Interviewer: The target is the bifunctional (p)ppGpp synthetase/guanosine-3',5'-bis(diphosphate) 3'-pyrophosphohydrolase from Pseudomonadaceae.

Its sequence is: MSAPTMSTHLADHYNQAWLFAARAHRNQTLSGSPLPYLVHLGMVANELLAADRDGAIERLGETLQIAVLHDTLEDTATSPEELRQQFGEFVCAGVQALSKRVGDGPKRSLDDYLQALAEGPAQYALVKLCDRITNLQPPPQTWNQDKIANYHQESQLILARLGHAHAATARRLREKIEHYRQYY

The starting minibinder is: MSRHFSDEEWTELIRAATSPYEGVELLKDAVADGFKGAVEVLQEVLAERADSLSPDDRKFVSGRPFKQSLLDARDDDDDDDDDRRRRRRRR

Here is the predicted structure of the unmutated complex.
């Protein structure tokens, strides 16, 4: 039995991952909002598509699937085997790389997490950059000043470690980080 | 350093949560702000609402991500004195 061939249509890649993520996250909402978590995933996917226009991304269809699926292992009952069987090894490995905890194991330190992403495929690092760009919005009203400052510092570290993955996206993240100083 | 919200204000916010997902997000923020009772308040709220949780919400609160969030919150509360050399000292 041969492995499934990847579709040549970007929309089919997106829709396959989108339907999976919609089901996996269907009860999850955005922080501080009744809106579904799927909204965040769509914004990350949009950042990635915009990045592709500024510098072509190899394996874009699979990378887009990783962007949509990136929280399924961490936030839902999804298993790595499910991802591997439905989306293939590149996508599964990408979602695993973007998860600080998989299964019952200990949470990886930020340093180990970023080092692994920096040493891996640029596509995985790029999804992390897009994710952080999307999250650098005005902070929730429930965050104290220390949390806001720590998030800003973490974002600087992400840029320093992973900015090599995509130049235009790194510049965009830098601008978001500079803007974020105003909140503390 | 002053707290963002008092224990009473955090309790009110957690009790006002409209879903277990919102409750977990409030728990994380409350623990980061130093509210030691946050896990207990959330558990009390969910126990009080047990009969009114939707089937999907009931599945969430019995699942691994929710349970792991409670464990992580208790670990973040524990033993700030043993960890005073780490970043939790706001450096």
């Amino acid at each position: 039995m041969s492995a499934p061939t990847m579709s040549t249509h970007l929309a089919d890649h997106y829709n396959q991952a989108w339907l999976f993520a919609a089901r996996a996250h269907r009860n999850q909402t955005l922080s501080g909002s009744p809106l579904p978590y799927l909204v965040h995933l769509g914004m990350v996917a949009n950042e990635l598509l915009a990045a592709d226009r500024d510098g072509a991304i190899e394996r874009l269809g699979e990378t887009l699937q990783i962007a949509v699926l990136h929280d399924t292992l961490e936030d839902t009952a999804t298993s790595p085997e499910e991802l591997r069987q439905q989306f293939g090894e590149f996508v599964c490995a990408g979602v695993q790389a973007l998860s600080k905890r998989v299964g019952d194991g200990p949470k990886r330190s930020l340093d180990d997490y970023l080092q692994a992403l920096a040493e891996g495929p640029a596509q995985y690092a790029l999804v992390k950059l897009c994710d952080r760009i999307t999250n650098l919005q005005p902070p929730p009203q429930t965050w104290n000043q220390d949390k806001i400052a720590n998030y800003h510092q973490e974002s600087q570290l992400i840029l320093a470690r992973l900015g090599h993955a995509h130049a235009a996206t790194a510049r965009r993240l830098r601008e978001k980080i500079e803007h974020y100083r105003q909140y503390y | 350093m002053s707290r963002h919200f008092s224990d009473e204000e955090w309790t009110e916010l957690i009790r006002a949560a409209t879903s277990p997902y919102e409750g977990v997000e409030l728990l994380k923020d409350a623990v980061a702000d130093g509210f030691k009772g946050a896990v207990e308040v959330l558990q009390e709220v969910l126990a009080e609402r047990a009969d009114s949780l939707s089937p999907d919400d009931r599945k969430f609160v019995s699942g691994r991500p929710f349970k792991q969030s409670l464990l992580d919150a208790r670990d973040d509360d524990d033993d700030d004195d043993d960890d005073r050399r780490r970043r939790r000292r706001r450096r």

Designer: All structures here are computed, and the effects on binding are estimates that no experiment has tested.

Interviewer: How does the binder fare in round one, with His4Lys + Tyr21Gln + Asp75Asn?

Designer: It comes out far behind the start in the prediction. Originally, loop residue His4 hydrogen-bonds to the target's Gln141 backbone, Tyr21 in helix 2 rests against target Asn27 and Gln28, and the binder's Asp75 has no stable partner. The variant cannot be placed reliably, so its contacts are unknown. The start remains our reference, the design that further mutations build on.

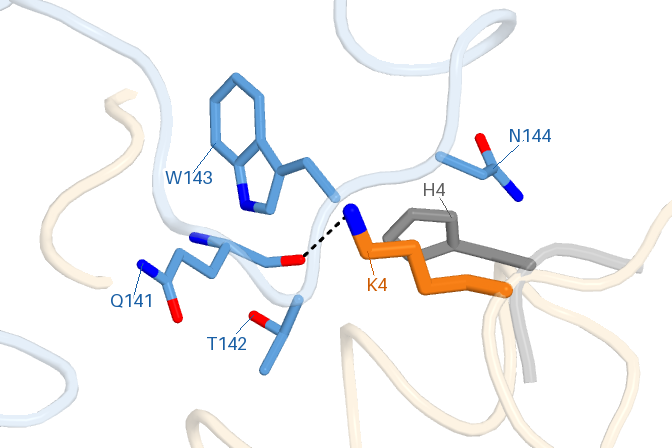
His4Lys beside target Gln141 to Asn144, with the old side chain gray, the new one orange and target residues blue. Only one of the repeated predictions is pictured each time, with dashes for its possible hydrogen bonds; the description keeps to bonds found in a majority of the models.

Interviewer: What about Glu25Asp + Lys67Arg + Asp82Ser in round two?

Designer: Predicted binding is improved, making this the reference. In helix 5, Lys67 has no lasting contact, whereas Arg67 forms a salt bridge with target Asp104. Position 25 in helix 2 still grazes target Ser31, and now Thr29, while position 82 in the tail stays free. The binder also shifts, and its Gln68 gains a hydrogen bond to target Arg101. Arginine's longer reach and broad charged tip plausibly help, though the mutations arrive together.

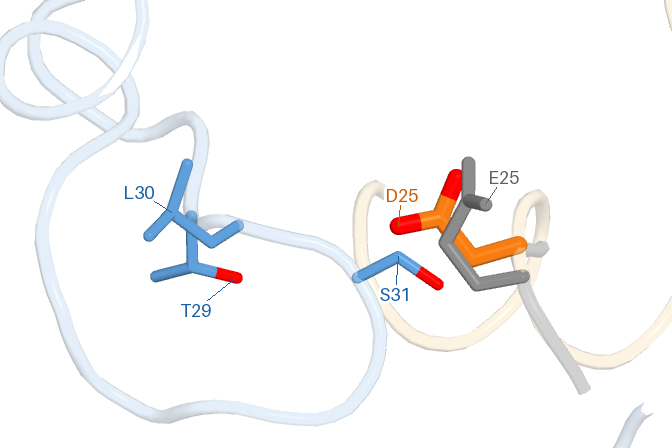
Glu25Asp with target Thr29, Leu30 and Ser31.

Interviewer: Round three brings His4Lys + Tyr21Arg + Leu53Phe. What happens?

Designer: The modelled interaction gets much weaker. In the reference, His4 lies along the target's Gln141 to Asn144 loop, Tyr21 meets target Asn27 and Gln28, and loop residue Leu53 has no regular partner. Losing the tyrosine ring may matter, but without a dependable variant complex, that is only a guess.

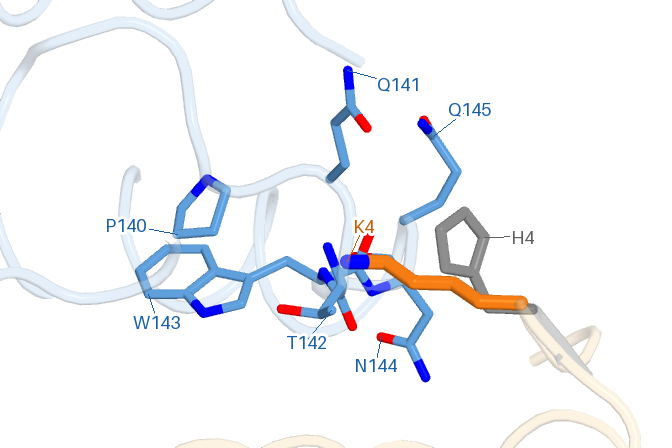
His4Lys, overlaid on the reference pose, near target Pro140 to Gln145.

Interviewer: And round four, Tyr21Asn + Ala32His + Asp80Tyr?

Designer: It underperforms heavily in silico. The smaller Asn21 keeps target Gln28 and hydrogen-bonds to the Thr29 backbone, but gives up Asn27. As the binder moves, His32 in helix 2 and Tyr80 in the tail both settle against target Lys147, which Ala32 only skims. The added contacts bring no net benefit, perhaps because tyrosine's broad ring at 21 is hard to replace.

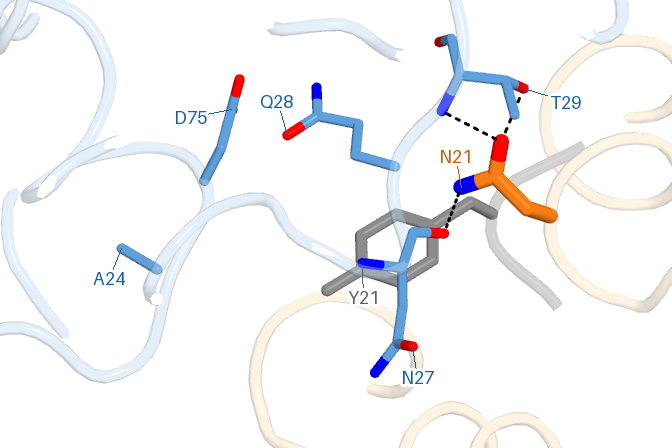
Tyr21Asn among target residues including Asn27, Gln28 and Thr29.

Interviewer: Where does Asp57Asn + Asp72Asn + Ser82Met land in round five?

Designer: Behind the reference in the prediction. Asp72 in helix 5 has a salt bridge to target Arg101, which becomes a hydrogen bond with neutral asparagine. Position 57 in helix 4 brushes target Asn27 either way. In the shifted complex, Met82 reaches the target helix at Gln153 and Glu154. I infer that the lost charge pairing may cost more than the methionine adds.

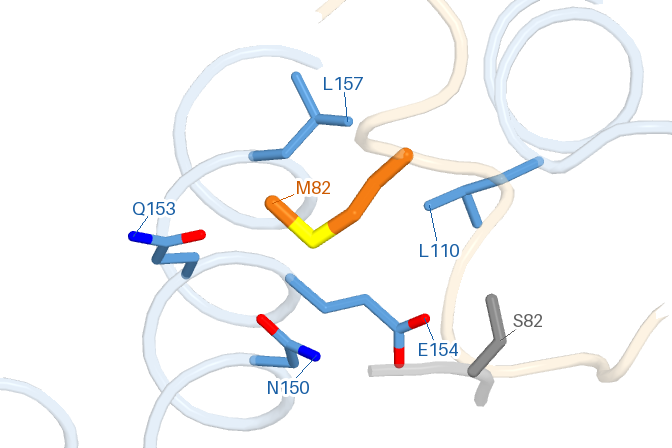
Ser82Met near target Gln153, Glu154 and Leu157, with the old binder overlaid on the new pose.

Interviewer: Round six is Asp25Leu + Ala32Thr + Asp33Glu. What is the effect?

Designer: It is predicted to diminish binding sharply. All three sit in helix 2. In the reference, Asp33 hydrogen-bonds to target Asn144, while Asp25 and Ala32 make only glancing contacts. Glutamate's extra length could misalign that bond, and branched threonine suits a helix less than alanine does. No trustworthy placement emerges to check either idea.

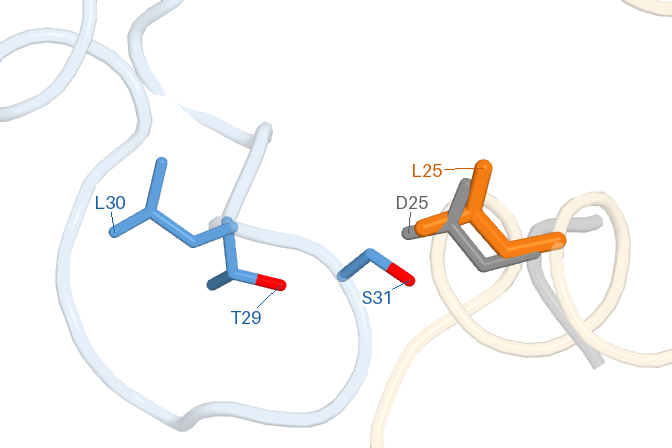
Asp25Leu alongside target Thr29, Leu30 and Ser31.

Interviewer: What follows from Phe5Val + Trp10Thr + Phe60Arg in round seven?

Designer: Predicted binding is greatly reduced. Phe5 in the opening loop and Trp10 in helix 1 normally press against target Thr142, and Phe60 in helix 4 just reaches target Asp75. Removing these aromatics could uncover the threonine or loosen the binder's own fold. The variant's position is too uncertain to tell which.

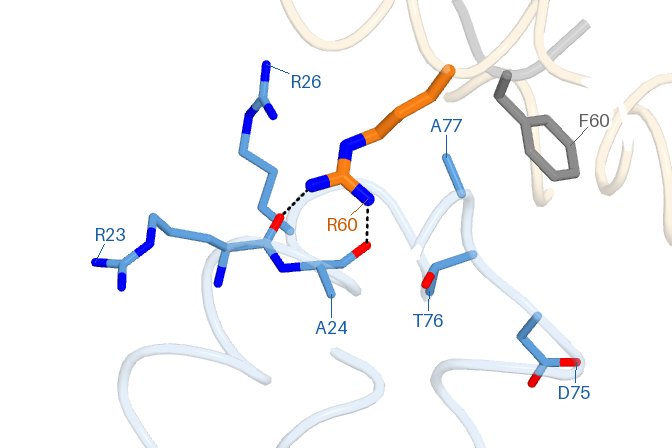
Phe60Arg with nearby target residues including Arg26, Asp75 and Thr76.

Interviewer: How about round eight, His4Trp + Asp56Asn + Asp83Lys?

Designer: That comes out far behind in the prediction. Asp56 in helix 4 ordinarily makes a salt bridge with target Arg26 and a hydrogen bond with Asn27. Asparagine cannot supply the charge, and tryptophan may be too bulky for His4's place beside target Gln141. Tail residue Asp83 has no contact to lose. Both explanations are tentative, since the variant finds no convincing fit.

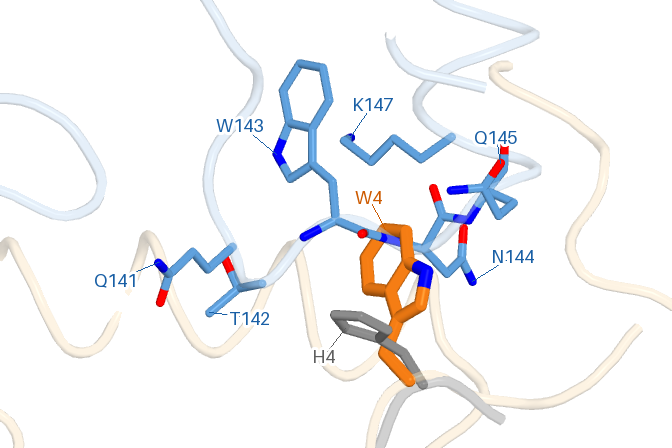
His4Trp, superimposed on the reference pose, beside target Gln141 to Gln145 and Lys147.

Interviewer: And Asp33His + Arg64Tyr + Asp81Asn in round nine?

Designer: The modelled interaction gets far weaker. In the reference, Arg64 in helix 5 hydrogen-bonds to the backbone of target Leu73 and Thr76, Asp33 bonds to target Asn144, and tail residue Asp81 is unengaged. Tyrosine probably cannot mimic arginine's spread of hydrogen-bond donors, but histidine at 33 could also be responsible. The new contacts are unresolved.

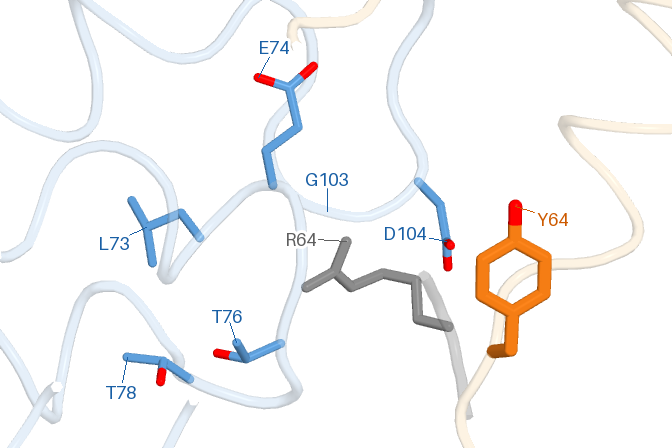
Arg64Tyr, laid over the reference pose, near target Leu73, Thr76, Thr78 and Gly103.

Interviewer: Round ten combines Asp29Gln + Arg67Lys + Asp80Gln. How does it compare?

Designer: It underperforms by a wide margin in silico. Asp29 in helix 2 hydrogen-bonds to target Thr142 and Trp143, an arrangement that longer, neutral glutamine may disturb. Position 67 also returns to lysine, which lacks the bridge to target Asp104 in the starting design. With no reliable structure, I cannot apportion the loss.

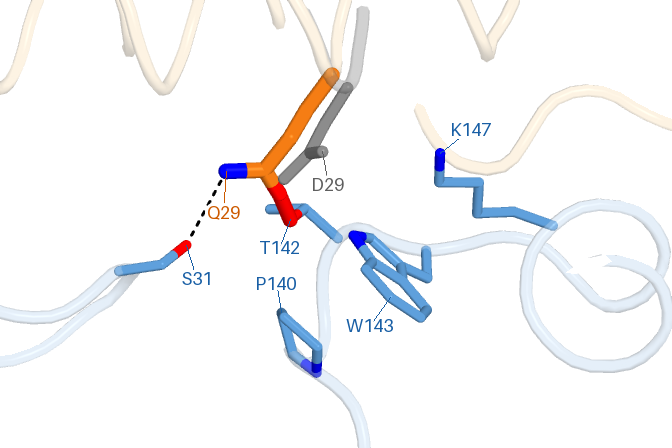
Asp29Gln with target residues including Thr142, Trp143 and Lys147.

Interviewer: What does His4Lys + Asp83Ser + Arg84Pro do in round eleven?

Designer: Predicted binding is strongly reduced. The binder shifts, and Lys4 keeps the backbone bond to target Gln141 and the contact with Asn144, but loses Thr142 and Trp143. Tail positions 83 and 84 have no consistent partner before or after. Proline might restrict the tail's shape, but the contacts do not clearly explain so large a drop.

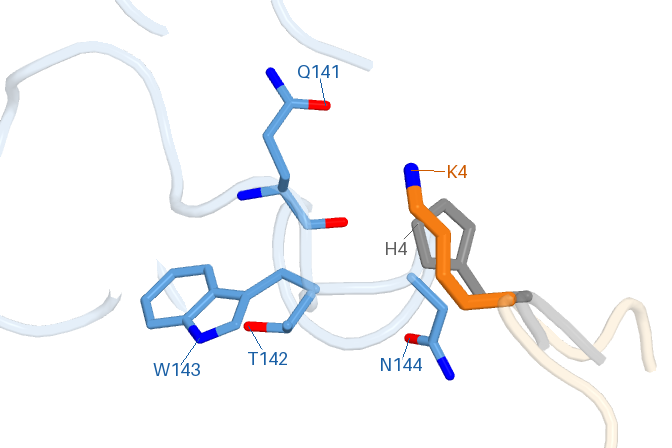
His4Lys next to target Gln141, Thr142, Trp143 and Asn144.

Interviewer: Round twelve has Asp25Tyr + Asp29Asn + Asp81Leu. What is the result?

Designer: A much weaker modelled interaction. Tyr25 leans on target Ser31 and hydrogen-bonds to Thr142, Asn29 preserves the bonds to target Thr142 and Trp143, and Leu81 meets target Gln153 and Glu154. However, the binder moves, and its Phe5 loses contact with Thr142. That loss, or the removal of negative charges, may outweigh the gains.

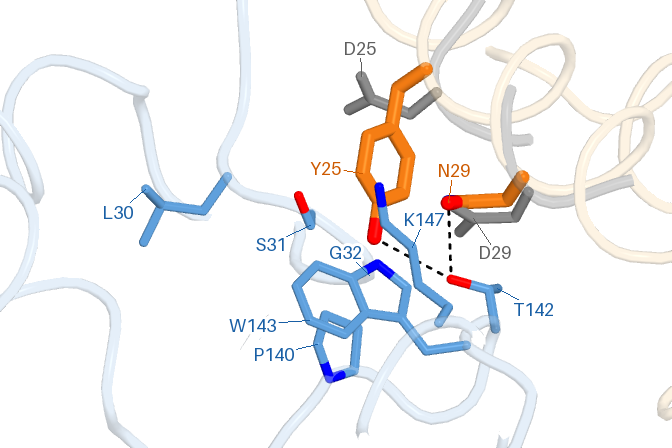
Asp29Asn and Asp25Tyr near target Ser31, Thr142 and Trp143.

Interviewer: And round thirteen, His4Lys + Gln68Asn + Arg87Leu?

Designer: This outperforms the reference in silico and replaces it. In helix 5, the shorter Asn68 stays against target Arg101 but trades its hydrogen bond there for one to the Gly103 backbone. The binder repositions, and its Arg64 gains a bond to the backbone of target Thr78. Lys4 holds on to target Gln141, Trp143 and Asn144, though not Thr142. In the tail, Leu87 lightly brushes target Gln153 and Leu157, where Arg87 has no steady hold.

Since His4Lys also appears in losing combinations, its companions seem to matter. The new backbone bonds are a plausible source of the gain, but no mutation is isolated.

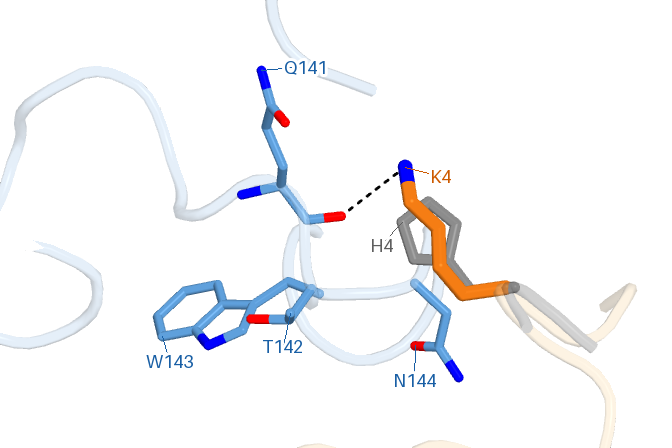
His4Lys shown with target Gln141 through Asn144.

Interviewer: How does Tyr21Arg + Asp83Ser + Arg84Ala fare in round fourteen?

Designer: It is predicted to diminish binding greatly. Arg21 hydrogen-bonds to target Gln28 and the target's Asp75 backbone, but loses Asn27. In the current reference, Arg84 lies against target Leu110 and Leu157, whereas Ala84 meets target Trp143 and Tyr151, and Ser83 grazes Pro140 and Trp143. With the shift, binder Pro65 picks up target Glu74, while Asn68 loses its bond to target Gly103. The new contacts may come at the expense of a better overall fit.

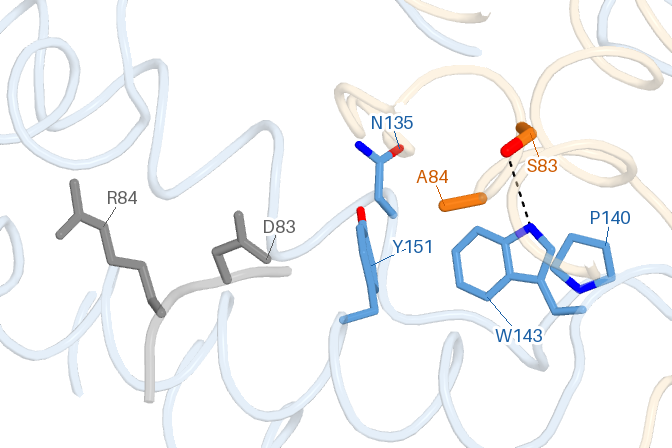
Arg84Ala and Asp83Ser near target Pro140, Trp143 and Tyr151, with the old binder overlaid on the new pose.

Interviewer: What about Tyr21Val + Asp29Glu + Arg84Asp in round fifteen?

Designer: The prediction puts it far behind. Valine lacks the ring that meets target Asn27 and Gln28. Glutamate keeps Asp29's charge but may overshoot target Thr142 and Trp143, and aspartate at 84 lacks the long side chain that lies against the target's leucines. These are chemical inferences, as the variant has no well-defined placement.

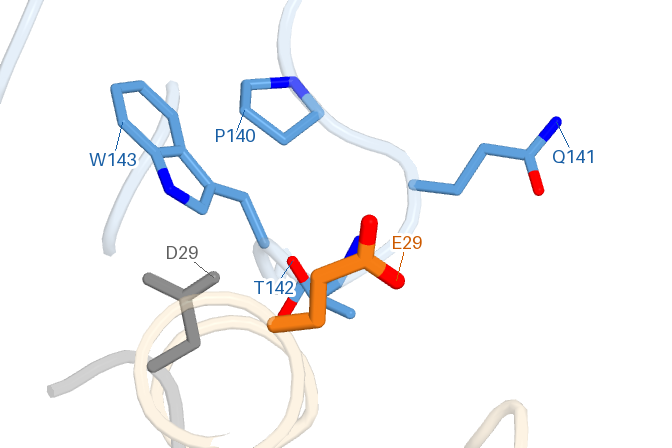
Asp29Glu, overlaid on the reference pose, beside target Pro140 to Trp143.

Interviewer: And Gly37Asp + Asp76Gly + Asp80Ser in round sixteen?

Designer: Predicted binding is essentially unchanged, so the reference stays. Binder loop positions 37 and 76 have no persistent contact in either form. Ser80 gives up the aspartate's contact with target Ser109, while a shift brings binder Pro65 against target Glu74. These positions seem tolerant, although opposing effects could cancel.

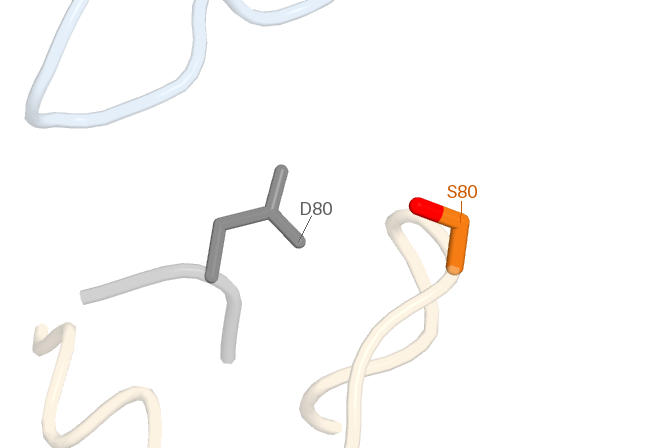
Asp80Ser, with the old binder overlaid on the new pose and no target residue close enough to draw.

Interviewer: Which design is best overall?

Designer: The one from round thirteen, which comes out far ahead of the start in the prediction and has a confidently modelled interface. It carries Glu25Asp + Lys67Arg + Asp82Ser and His4Lys + Gln68Asn + Arg87Leu.

Its sequence is: MSRKFSDEEWTELIRAATSPYEGVDLLKDAVADGFKGAVEVLQEVLAERADSLSPDDRKFVSGRPFRNSLLDARDDDDDDDSDRRRLRRRR

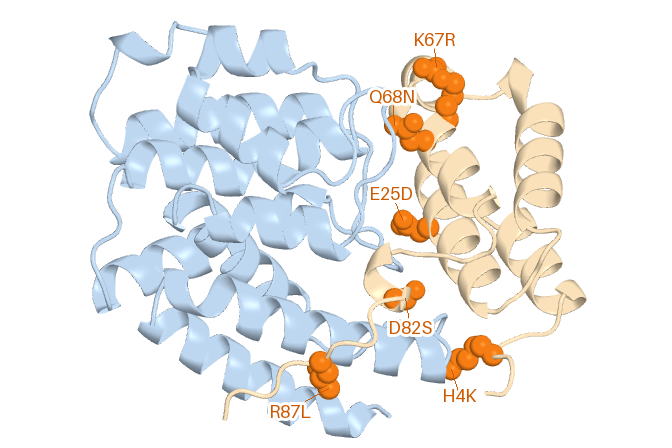
The final complex, with the target pale blue, the binder pale orange and side chains that differ from the start as orange spheres.

Interviewer: So what does this target want from a binder?

Designer: The predictions favor a largely polar interface fitted to the target's loops. In helix 5, that means arginine at 64 for the backbone of target Leu73, Thr76 and Thr78, and proline at 65 against target Asp75 and Thr76. Arginine at 67 pairs with target Asp104, asparagine at 68 bonds to target Gly103, and aspartate at 72 pairs with target Arg101.

Around the target's Gln141 to Asn144 loop, they favor short aspartates at binder positions 29 and 33 and aromatics at 5 and 10, with lysine or histidine at 4 supplying a backbone bond. Near target Arg26 to Gln28, they favor aspartate at 56 and tyrosine at 21.

Because the mutations come in groups, each preference is provisional. Still, the predictions argue against replacing Tyr21, stripping out the aromatics, neutralizing the salt-bridging aspartates, or lengthening Asp29 and Asp33. Extra tail contacts do not appear to compensate for disturbing those positions.